Mutations in an antibody Fv designed against a Roadblock/LAMTOR2 domain protein

The starting design is an antibody Fv modelled against a Roadblock/LAMTOR2 domain-containing protein from a Nitrospirota bacterium. Loops from its heavy chain (HC) and light chain (LC) gather around a target loop and extend onto the neighboring helices and strands. All structures here, and all judgments of whether a mutation strengthens or weakens binding, come from computation rather than measurement.

Target sequence: MDVEKLKDIFLDIKNSVNGIKEVLVITEDGFPVVSTLEAGDEEVRYTAGGAILCNAGQRGVTELNLGEIEAVVTIGTEGYFVLAPVASEMYMMIIASSNVALGMVLMKLRKAVPVVRDEFRGRLERR

Starting design: VH: QVQLVESGGGLVQPGGSLRLSCAASGFTFSSSFMSWVRQAPGKGLEWVSAIHPTGVLIYYADSVKGRFTISRDNSKNTLYLQMNSLRAEDTAVYYCARETLHSLVLSPTMVWGQGTLVTVSS VL: QSALTQPASVSGSPGQSITISCTGTSSNVGSILGVSWYQQHPGKAPKLMIYGNSNRPSGVSNRFSGSKSGNTASLTISGLQAGDEADYYCSSYVPRTGSTVFGTGTKVEIK

In silico complex, binder last:
């Protein structure tokens, strides 16, 4: 897996829209896999928040018979948390300020997820 | 250099309690996943519990759920395991471990302390 | 949570190569997460020998190599030496349960 390629992709997403704060991939239990954040207290707060949300979302779709989880969206007064699965037990997350339209954040996520999935499968040349 | 020093092991009767401590140094404790792994005499390694760096996410093996409580104090760089309702099968060396994910190869790994012996016997 | 299956023991002569197998399921060994291997001498804590299926940490001899295919990981020790007598454990990781799954352990004996 090419971590530096994924980090470059994430930095491009972060820089493409003023107000996208951070882009990460996490495990379901909150290990940072790839992150636009430096290691430290801020990163682990993001991974904890992400892990809580993807676990709750996964349980919700299962209990309500909604099939497989495709995304979790959390909207606060100051911004958005959006998550989508990219591999078994792994999620991509984007955090953005409230001055970015949610539709833009969702579009960035939807365009990036297949690219990130292909990197976990080790197949980018087919694109 | 990572150092993990466990303490608090000893002899206890069935039904008793012990609290294990693990003093950590040589790494940023507050950013690290921590875990407990045990090994019964002459037996293999058994994962017991793990805790996220923030302390808000906690995981247990089925064999210890409801009896053991993992916790951490990031201001003291210390990991704890409170063990209640102890049974003979809890007799083991208990290791403290730091978990690190190597992102390039998607591999979590452990660095281990030297362990502390807990003996549960009449 | 079933342990990963390893042979109870493997033996070899000094200078030979041996291989230890570690078999799990698609949800642990067969996942995209890398398998690790630990060496444990009697009375000592485990020491990391291999991570990410085939990577050696700094300070680990290149006589140790690892691989994974499907639901089976392998550790190979070449140029077998007396100091290699120890117990060896594979491990895999399951983020959904936050758990590490260890193998049953293999005792390596020099004959």
């Amino acid at each position: 897996m090419d971590v530096e390629k994924l980090k470059d992709i994430f930095l491009d997403i972060k820089n493409s829209v003023n107000g996208i704060k951070e882009v990460l991939v996490i495990t379901e239990d909150g290990f940072p896999v790839v992150s636009t954040l430096e290691a430290g207290d801020e990163e682990v707060r993001y991974t904890a928040g992400g892990a809580i949300l993807c676990n709750a979302g996964q349980r919700g779709v299962t209990e309500l018979n909604l099939g497989e989880i495709e995304a979790v969206v959390t909207i606060g007064t100051e911004g958005y948390f959006v998550l989508a699965p990219v591999a078994s037990e792994m999620y991509m997350m984007i955090i953005a300020s409230s001055n970015v339209a949610l539709g833009m954040v969702l579009m960035k996520l939807r365009k990036a997820v297949p690219v990130v999935r292909d990197e976990f499968r080790g197949r980018l040349e087919r694109r | 250099q990572v150092q993990l020093v466990e303490s608090g092991g000893g002899l206890v009767q069935p039904g008793g309690s012990l609290r294990l401590s693990c003093a950590a140094s040589g790494f940023t404790f507050s950013s690290s996943f921590m875990s407990w792994v045990r090994q019964a005499p002459g037996k293999g390694l058994e994962w017991v519990s793990a805790i996220h760096p923030t302390g808000v996410l906690i995981y247990y093996a089925d064999s210890v759920k409801g009896r053991f409580t993992i916790s951490r104090d990031n201001s003291k760089n210390t990991l704890y395991l409170q063990m209640n309702s102890l049974r003979a099968e809890d007799t083991a060396v208990y290791y403290c471990a730091r978990e690190t994910l190597h992102s390039l190869v998607l591999s979590p790994t452990m660095v281990w302390g030297q362990g502390t012996l807990v003996t549960v016997s009449s | 949570q079933s342990a990963l299956t390893q042979p109870a023991s493997v033996s070899g002569s000094p200078g030979q190569s041996i291989t230890i197998s570690c078999t799990g399921t698609s949800s642990n060994v067969g996942s995209i997460l890398g398998v690790s291997w630990y060496q444990q001498h009697p009375g000592k804590a485990p020491k990391l020998m291999i991570y990410g299926n085939s990577n050696r940490p700094s300070g680990v001899s290149n006589r140790f190599s690892g691989s994974k295919s499907g639901n089976t990981a392998s550790l190979t020790i070449s140029g077998l030496q007396a100091g290699d007598e120890a117990d060896y454990y594979c491990s895999s990781y399951v983020p959904r349960t936050g758990s590490t799954v260890f193998g049953t352990g293999t005792k390596v004996e020099i004959k």

Numbering is sequential along each chain, and residues without an HC or LC label belong to the target. HC F33, HC H52, HC Y59 and LC Y93 surround the loop from D29 to F31. CDR-H2 also lies against the helix bearing V44 and A48, CDR-H3 covers nonpolar residues including V3, V33 and F120, and CDR-L3 reaches the acidic E28 and E89. Each mutant is made from and compared with the working design, the best so far, which is initially the starting design.

The first mutant combines F to L at HC position 33 with V to Y at HC position 56. The phenylalanine rests on D29, G30 and F31, while the valine only grazes A48 and I52. Predicted affinity is much lower, and the complex cannot be modelled reliably. Losing a ring over the loop or crowding the helix could each be responsible.

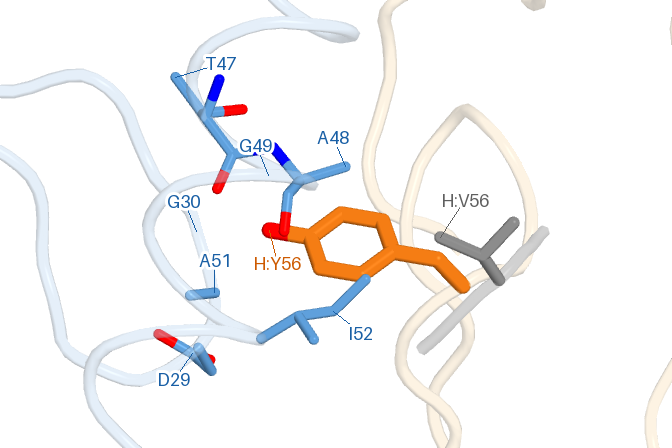
V to Y at HC position 56, overlaid on the earlier pose near A48 and I52, with the old side chain gray, the new one orange and target residues blue. Each close-up shows one of several predicted models, with close polar atoms joined by dashes; the description keeps to bonds found in a majority of the models.

H to F at HC position 52 replaces a histidine that hydrogen bonds to T47 and the G30 backbone and sits against G30, V44 and A48. Predicted binding is greatly reduced, with no dependable placement of the Fv. Phenylalanine keeps a ring but has no side-chain nitrogens, which suggests that this site needs hydrogen bonding as well as shape.

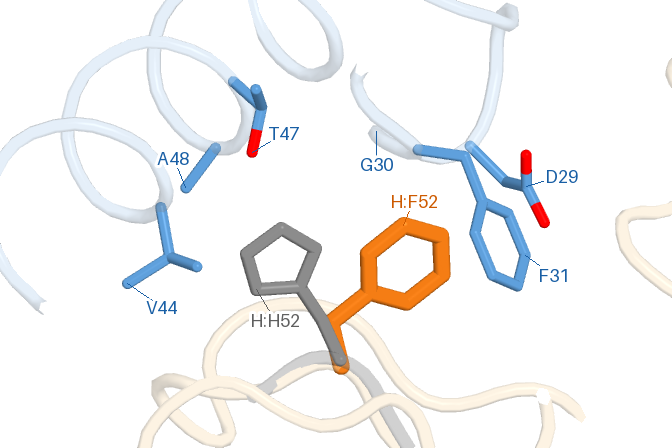
H to F at HC position 52, overlaid on the earlier pose with G30, V44, T47 and A48.

Y to L at HC position 59 changes a side chain that leans on D29. The mutant underperforms by a wide margin in silico. Its binding geometry is uncertain, but a shorter, branched leucine may cover the loop less well than a flat tyrosine.

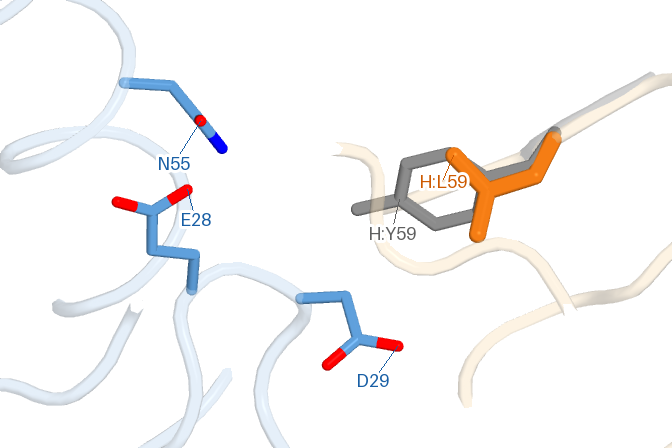
Y to L at HC position 59, overlaid on the earlier pose with E28, D29 and N55.

S to D at HC position 31 comes with L to Y at LC position 33. The serine lightly brushes G40 and V44, and the leucine contacts M90. Predicted affinity decreases sharply. The tyrosine keeps M90 and adds T27, while the aspartate meets G40 but lies close to D41. HC S30 loses its hydrogen bond to D41, HC F33 leaves D29 and HC L101 leaves V33. Repulsion between the aspartates is a plausible cause, though the larger tyrosine may contribute.

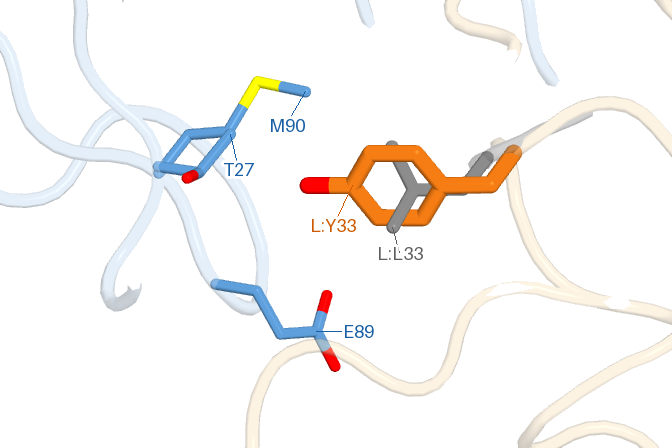
L to Y at LC position 33, with T27, E89 and M90.

Y to N at LC position 93 alters a residue that hydrogen bonds to D29 and lies against D29 and F31. This is expected to reduce affinity substantially. The asparagine makes no lasting target contact. The LC G98 backbone gains a hydrogen bond to D29, but HC Y59 parts from D29, LC L33 from M90 and LC P95 from T27. The tyrosine's reach probably both secures the loop and seats its neighbors.

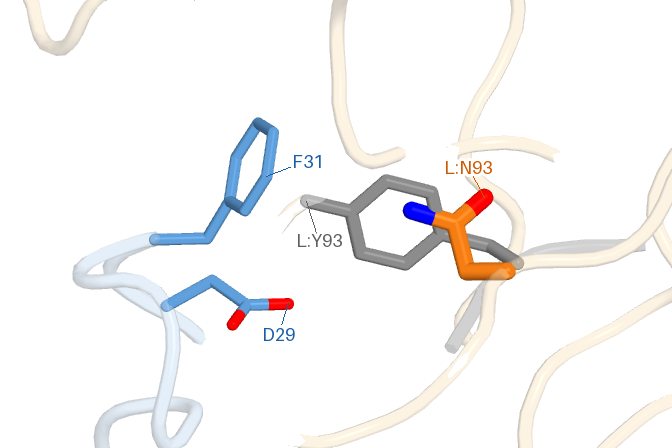
Y to N at LC position 93, with D29 and F31.

The next mutant pairs L to F at HC position 106 with P to I at LC position 95. The leucine nestles among M1, M90 and F120, and the proline touches T27 and E89. Predicted affinity is far lower, and no trustworthy complex emerges. The ring may fit the leucine's site poorly, or CDR-L3 may lose the stiffness that proline gives a backbone.

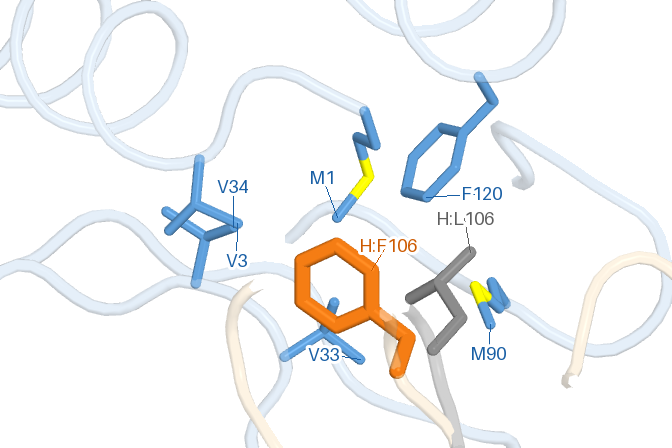
L to F at HC position 106, overlaid on the earlier pose with M1, M90 and F120.

L to S at LC position 33 is tested with R to Y at LC position 96. The leucine covers M90. The arginine lies along E28 and E89, forming a salt bridge with E28 and a hydrogen bond from its own backbone to E89. Predicted binding is strongly reduced, and the new contacts cannot be assigned. Removing a positive charge from an acidic patch is likely costly, although the loss of nonpolar cover on M90 may also matter.

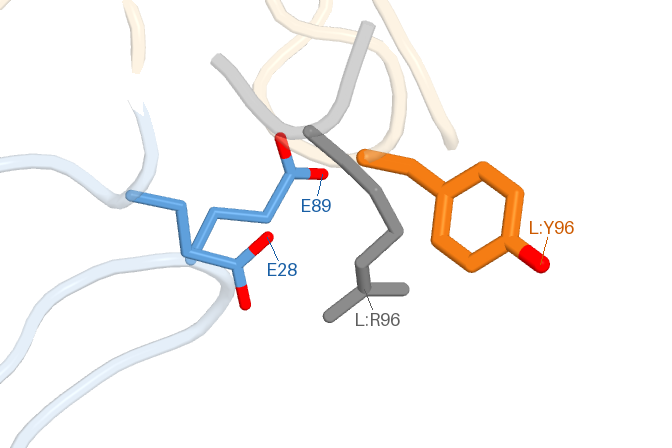
R to Y at LC position 96, overlaid on the earlier pose with E28 and E89.

G to D at LC position 98 adds a side chain where glycine just reaches D29. In silico the mutant underperforms heavily, without a reliable pose. A carboxylate here might be repelled by E28 and D29, or the loop may need glycine's small size and flexibility.

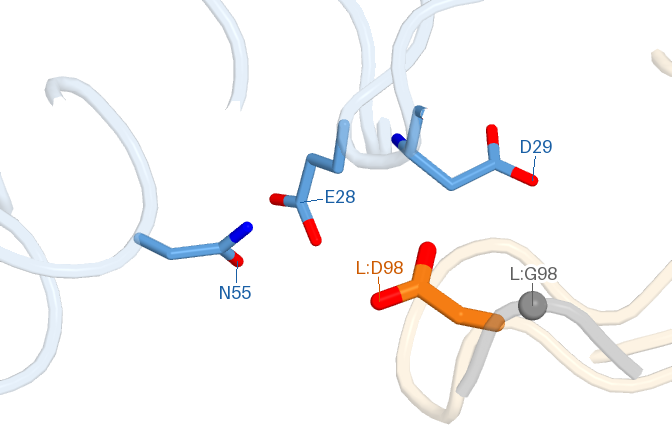
G to D at LC position 98, overlaid on the earlier pose with E28, D29 and N55.

Another mutant makes L to W at both HC positions 104 and 106. The first leucine touches V3, and the second M1, M90 and F120. Predicted affinity decreases greatly. The model of the complex is too uncertain to interpret, but the tryptophans together may be more bulk than this nonpolar surface can accept.

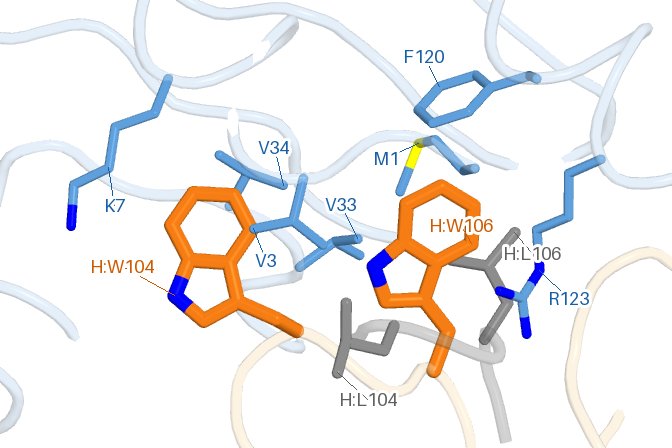
L to W at HC positions 104 and 106, with M1, V3, V33 and F120.

H to N at HC position 102 accompanies N to D at LC position 53. Neither original residue is in sustained contact with the target. Predicted affinity is higher, and both mutations enter the working design. HC N102 still makes no regular contact, LC D53 comes just within reach of R123 and R127, and LC L33 slips off M90. Attraction between the aspartate and the arginines is a reasonable explanation, but an effect of HC N102 on loop shape cannot be excluded.

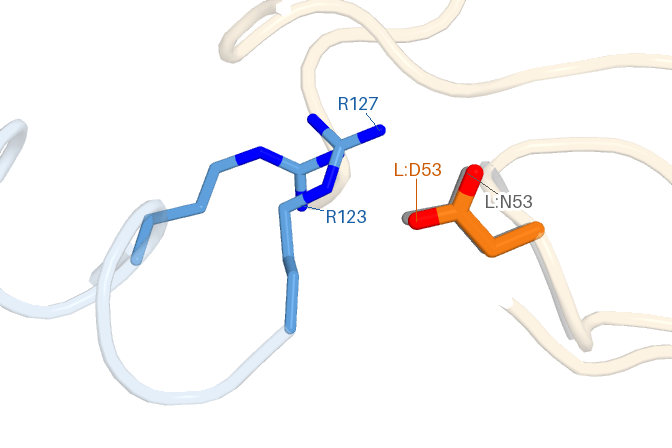
N to D at LC position 53, with R123 and R127.

L to I at both HC positions 101 and 104 changes one leucine lying on F31 and V33 and another on V3. Predicted binding is reduced. HC I101 keeps F31 but loses V33, while HC I104 keeps V3 and gains a backbone hydrogen bond to R123. LC L33 returns to M90, but HC L106 leaves it, HC S31 lifts off G40, and the LC I32 backbone loses a hydrogen bond to R123. Branching nearer the backbone may shift CDR-H3, through either mutation.

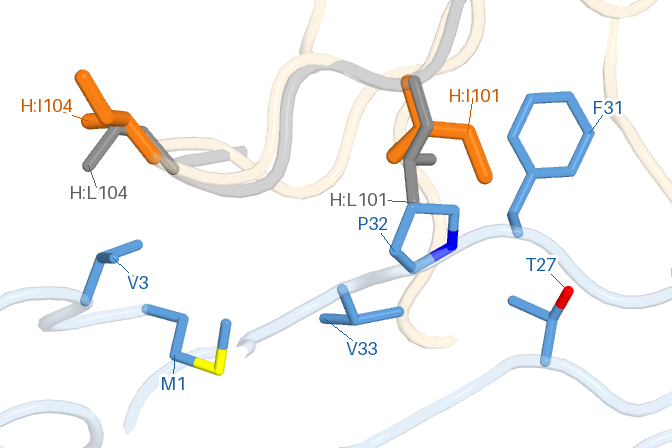
L to I at HC positions 101 and 104, with V3, F31 and V33.

L to E at HC position 104 changes only the leucine that touches V3. The mutant outperforms the working design in silico and takes its place. The glutamate still rests on V3, its backbone now hydrogen bonds to the backbone of M1, and LC L33 regains M90. Its methylene groups apparently suffice for V3, while the charged tip may suit an exposed spot near the start of the target chain. Since the new bond joins backbones, the side chain's role is probably indirect.

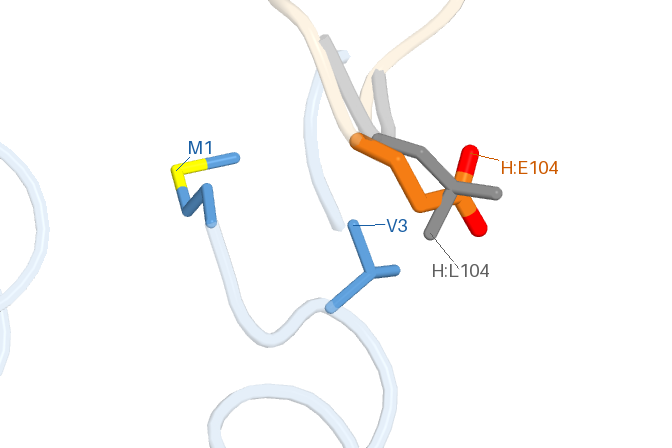
L to E at HC position 104, with M1 and V3.

S to R at HC position 30 is combined with P to M at LC position 95. The serine hydrogen bonds to D41, and the proline sits on T27 and E89. The pair is expected to reduce affinity greatly, and no well-defined complex results. Arginine could complement D41 but may be too long here, and replacing the proline may loosen CDR-L3.

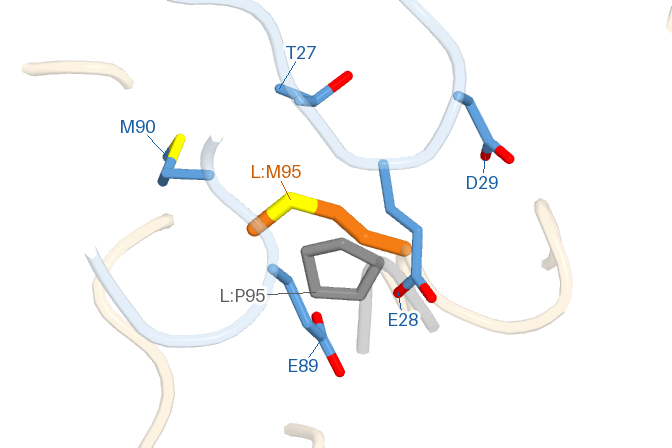
P to M at LC position 95, overlaid on the earlier pose with T27, E28 and E89.

F to V at HC position 33 changes the side chain spanning D29, G30 and F31. Predicted affinity is much lower. Valine reaches only F31. HC H52 takes up contact with D29 and F31 while losing V44 and its hydrogen bond to G30, HC L57 gains A48, and HC S30 releases D41. The phenylalanine seems both to cover the loop and to hold the histidine in place, which would also fit the earlier mutant with leucine here.

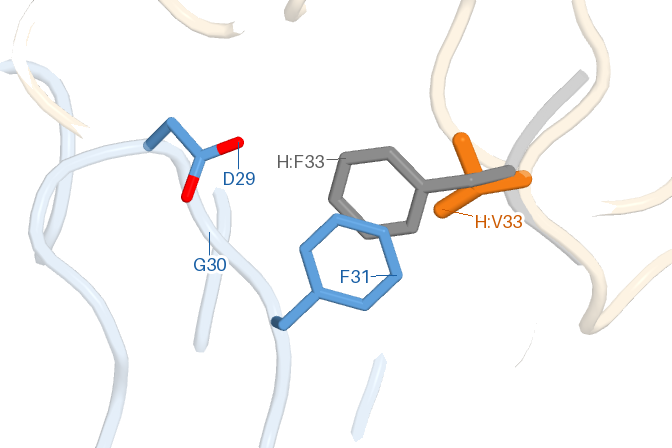
F to V at HC position 33, with D29, G30 and F31.

L to G at HC position 106 removes a side chain that, in the working design, contacts M1, M90, F120 and R123. Predicted affinity decreases steeply. Glycine only skims M1 and V3. LC I32 picks up M90 and L124, but HC S103 loses its packing and hydrogen bond with V33, and HC E104 its bond to M1. The leucine likely anchors this whole stretch of CDR-H3.

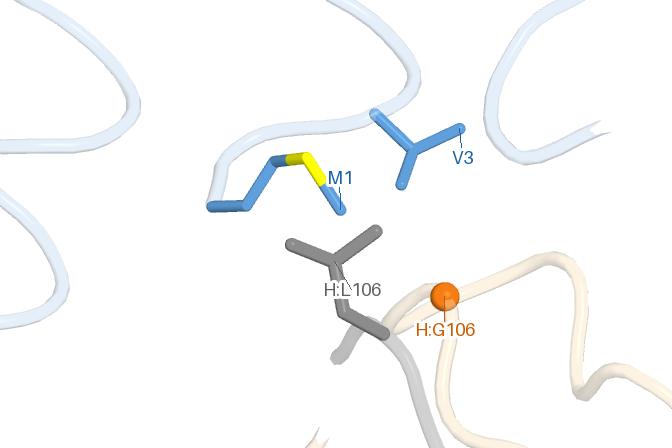
L to G at HC position 106, with M1 and V3 and the old binder overlaid on the new pose.

L to K at HC position 106 is paired with V to I at LC position 29. The leucine occupies its site by M90 and F120, and the valine has only glancing contact with R127. Predicted binding is severely reduced. The lysine lies on V3 and V33 instead, the isoleucine has no persistent contact, and LC I32 gains L124. HC S103 and HC E104 again lose their hydrogen bonds. The likeness to the glycine mutant suggests that a charged residue vacates the nonpolar site, though the lysine is not tested alone.

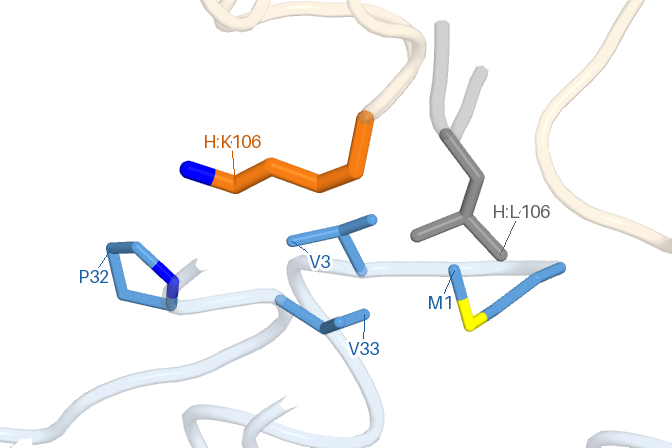
L to K at HC position 106, with M1, V3 and V33 and the old binder overlaid on the new pose.

Y to T at HC position 59 comes with L to I at HC position 106. The tyrosine meets D29, and the leucine M1, M90, F120 and R123. The mutant underperforms greatly in silico. Isoleucine retains all but R123, whereas threonine makes no stable contact and HC F33 also loses D29. Given the earlier result with leucine at HC position 59, loss of the tyrosine is the likelier cause, but the isoleucine may share in it.

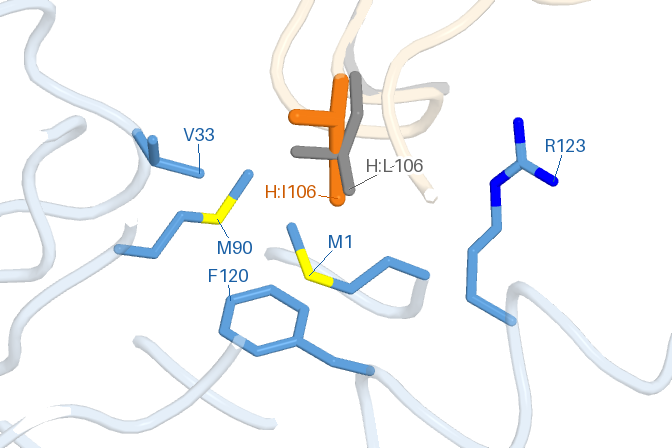
L to I at HC position 106, with M1, M90, F120 and R123.

The best design overall carries H to N at HC position 102, L to E at HC position 104 and N to D at LC position 53. Its predicted affinity is much higher than that of the starting design, and its interface is modelled with confidence. Here LC D53 forms salt bridges with R123 and R127. R123 also hydrogen bonds to the backbones of HC V105 and LC I32, and R127 to those of LC S31 and LC I32, although the framework residue LC K68 brings a like charge near R127.

Final design: VH: QVQLVESGGGLVQPGGSLRLSCAASGFTFSSSFMSWVRQAPGKGLEWVSAIHPTGVLIYYADSVKGRFTISRDNSKNTLYLQMNSLRAEDTAVYYCARETLNSEVLSPTMVWGQGTLVTVSS VL: QSALTQPASVSGSPGQSITISCTGTSSNVGSILGVSWYQQHPGKAPKLMIYGDSNRPSGVSNRFSGSKSGNTASLTISGLQAGDEADYYCSSYVPRTGSTVFGTGTKVEIK

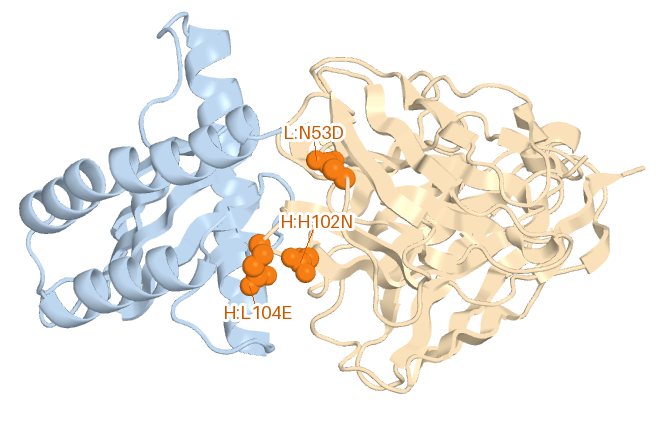
The final complex, with the target pale blue, the binder pale orange and side chains that differ from the start as orange spheres.

Against this target, the predictions favor aromatic side chains around the D29 to F31 loop: phenylalanine at HC position 33, tyrosine at HC position 59, and the hydrogen-bonding rings of HC H52 and LC Y93. They also favor a medium-sized nonpolar anchor against M1, M90 and F120, best supplied by HC L106. The predicted gains come at the margins, from glutamate at HC position 104 and from aspartate at LC position 53, facing the arginines, together with asparagine at HC position 102. LC G98 is best kept, as are LC P95 and LC R96 by the acidic patch, though the evidence for the latter two comes only from paired mutations. The predictions argue against shrinking the aromatic residues or removing the anchor and, less directly, against a bulky or charged anchor or new acidic side chains near E28, D29 or D41.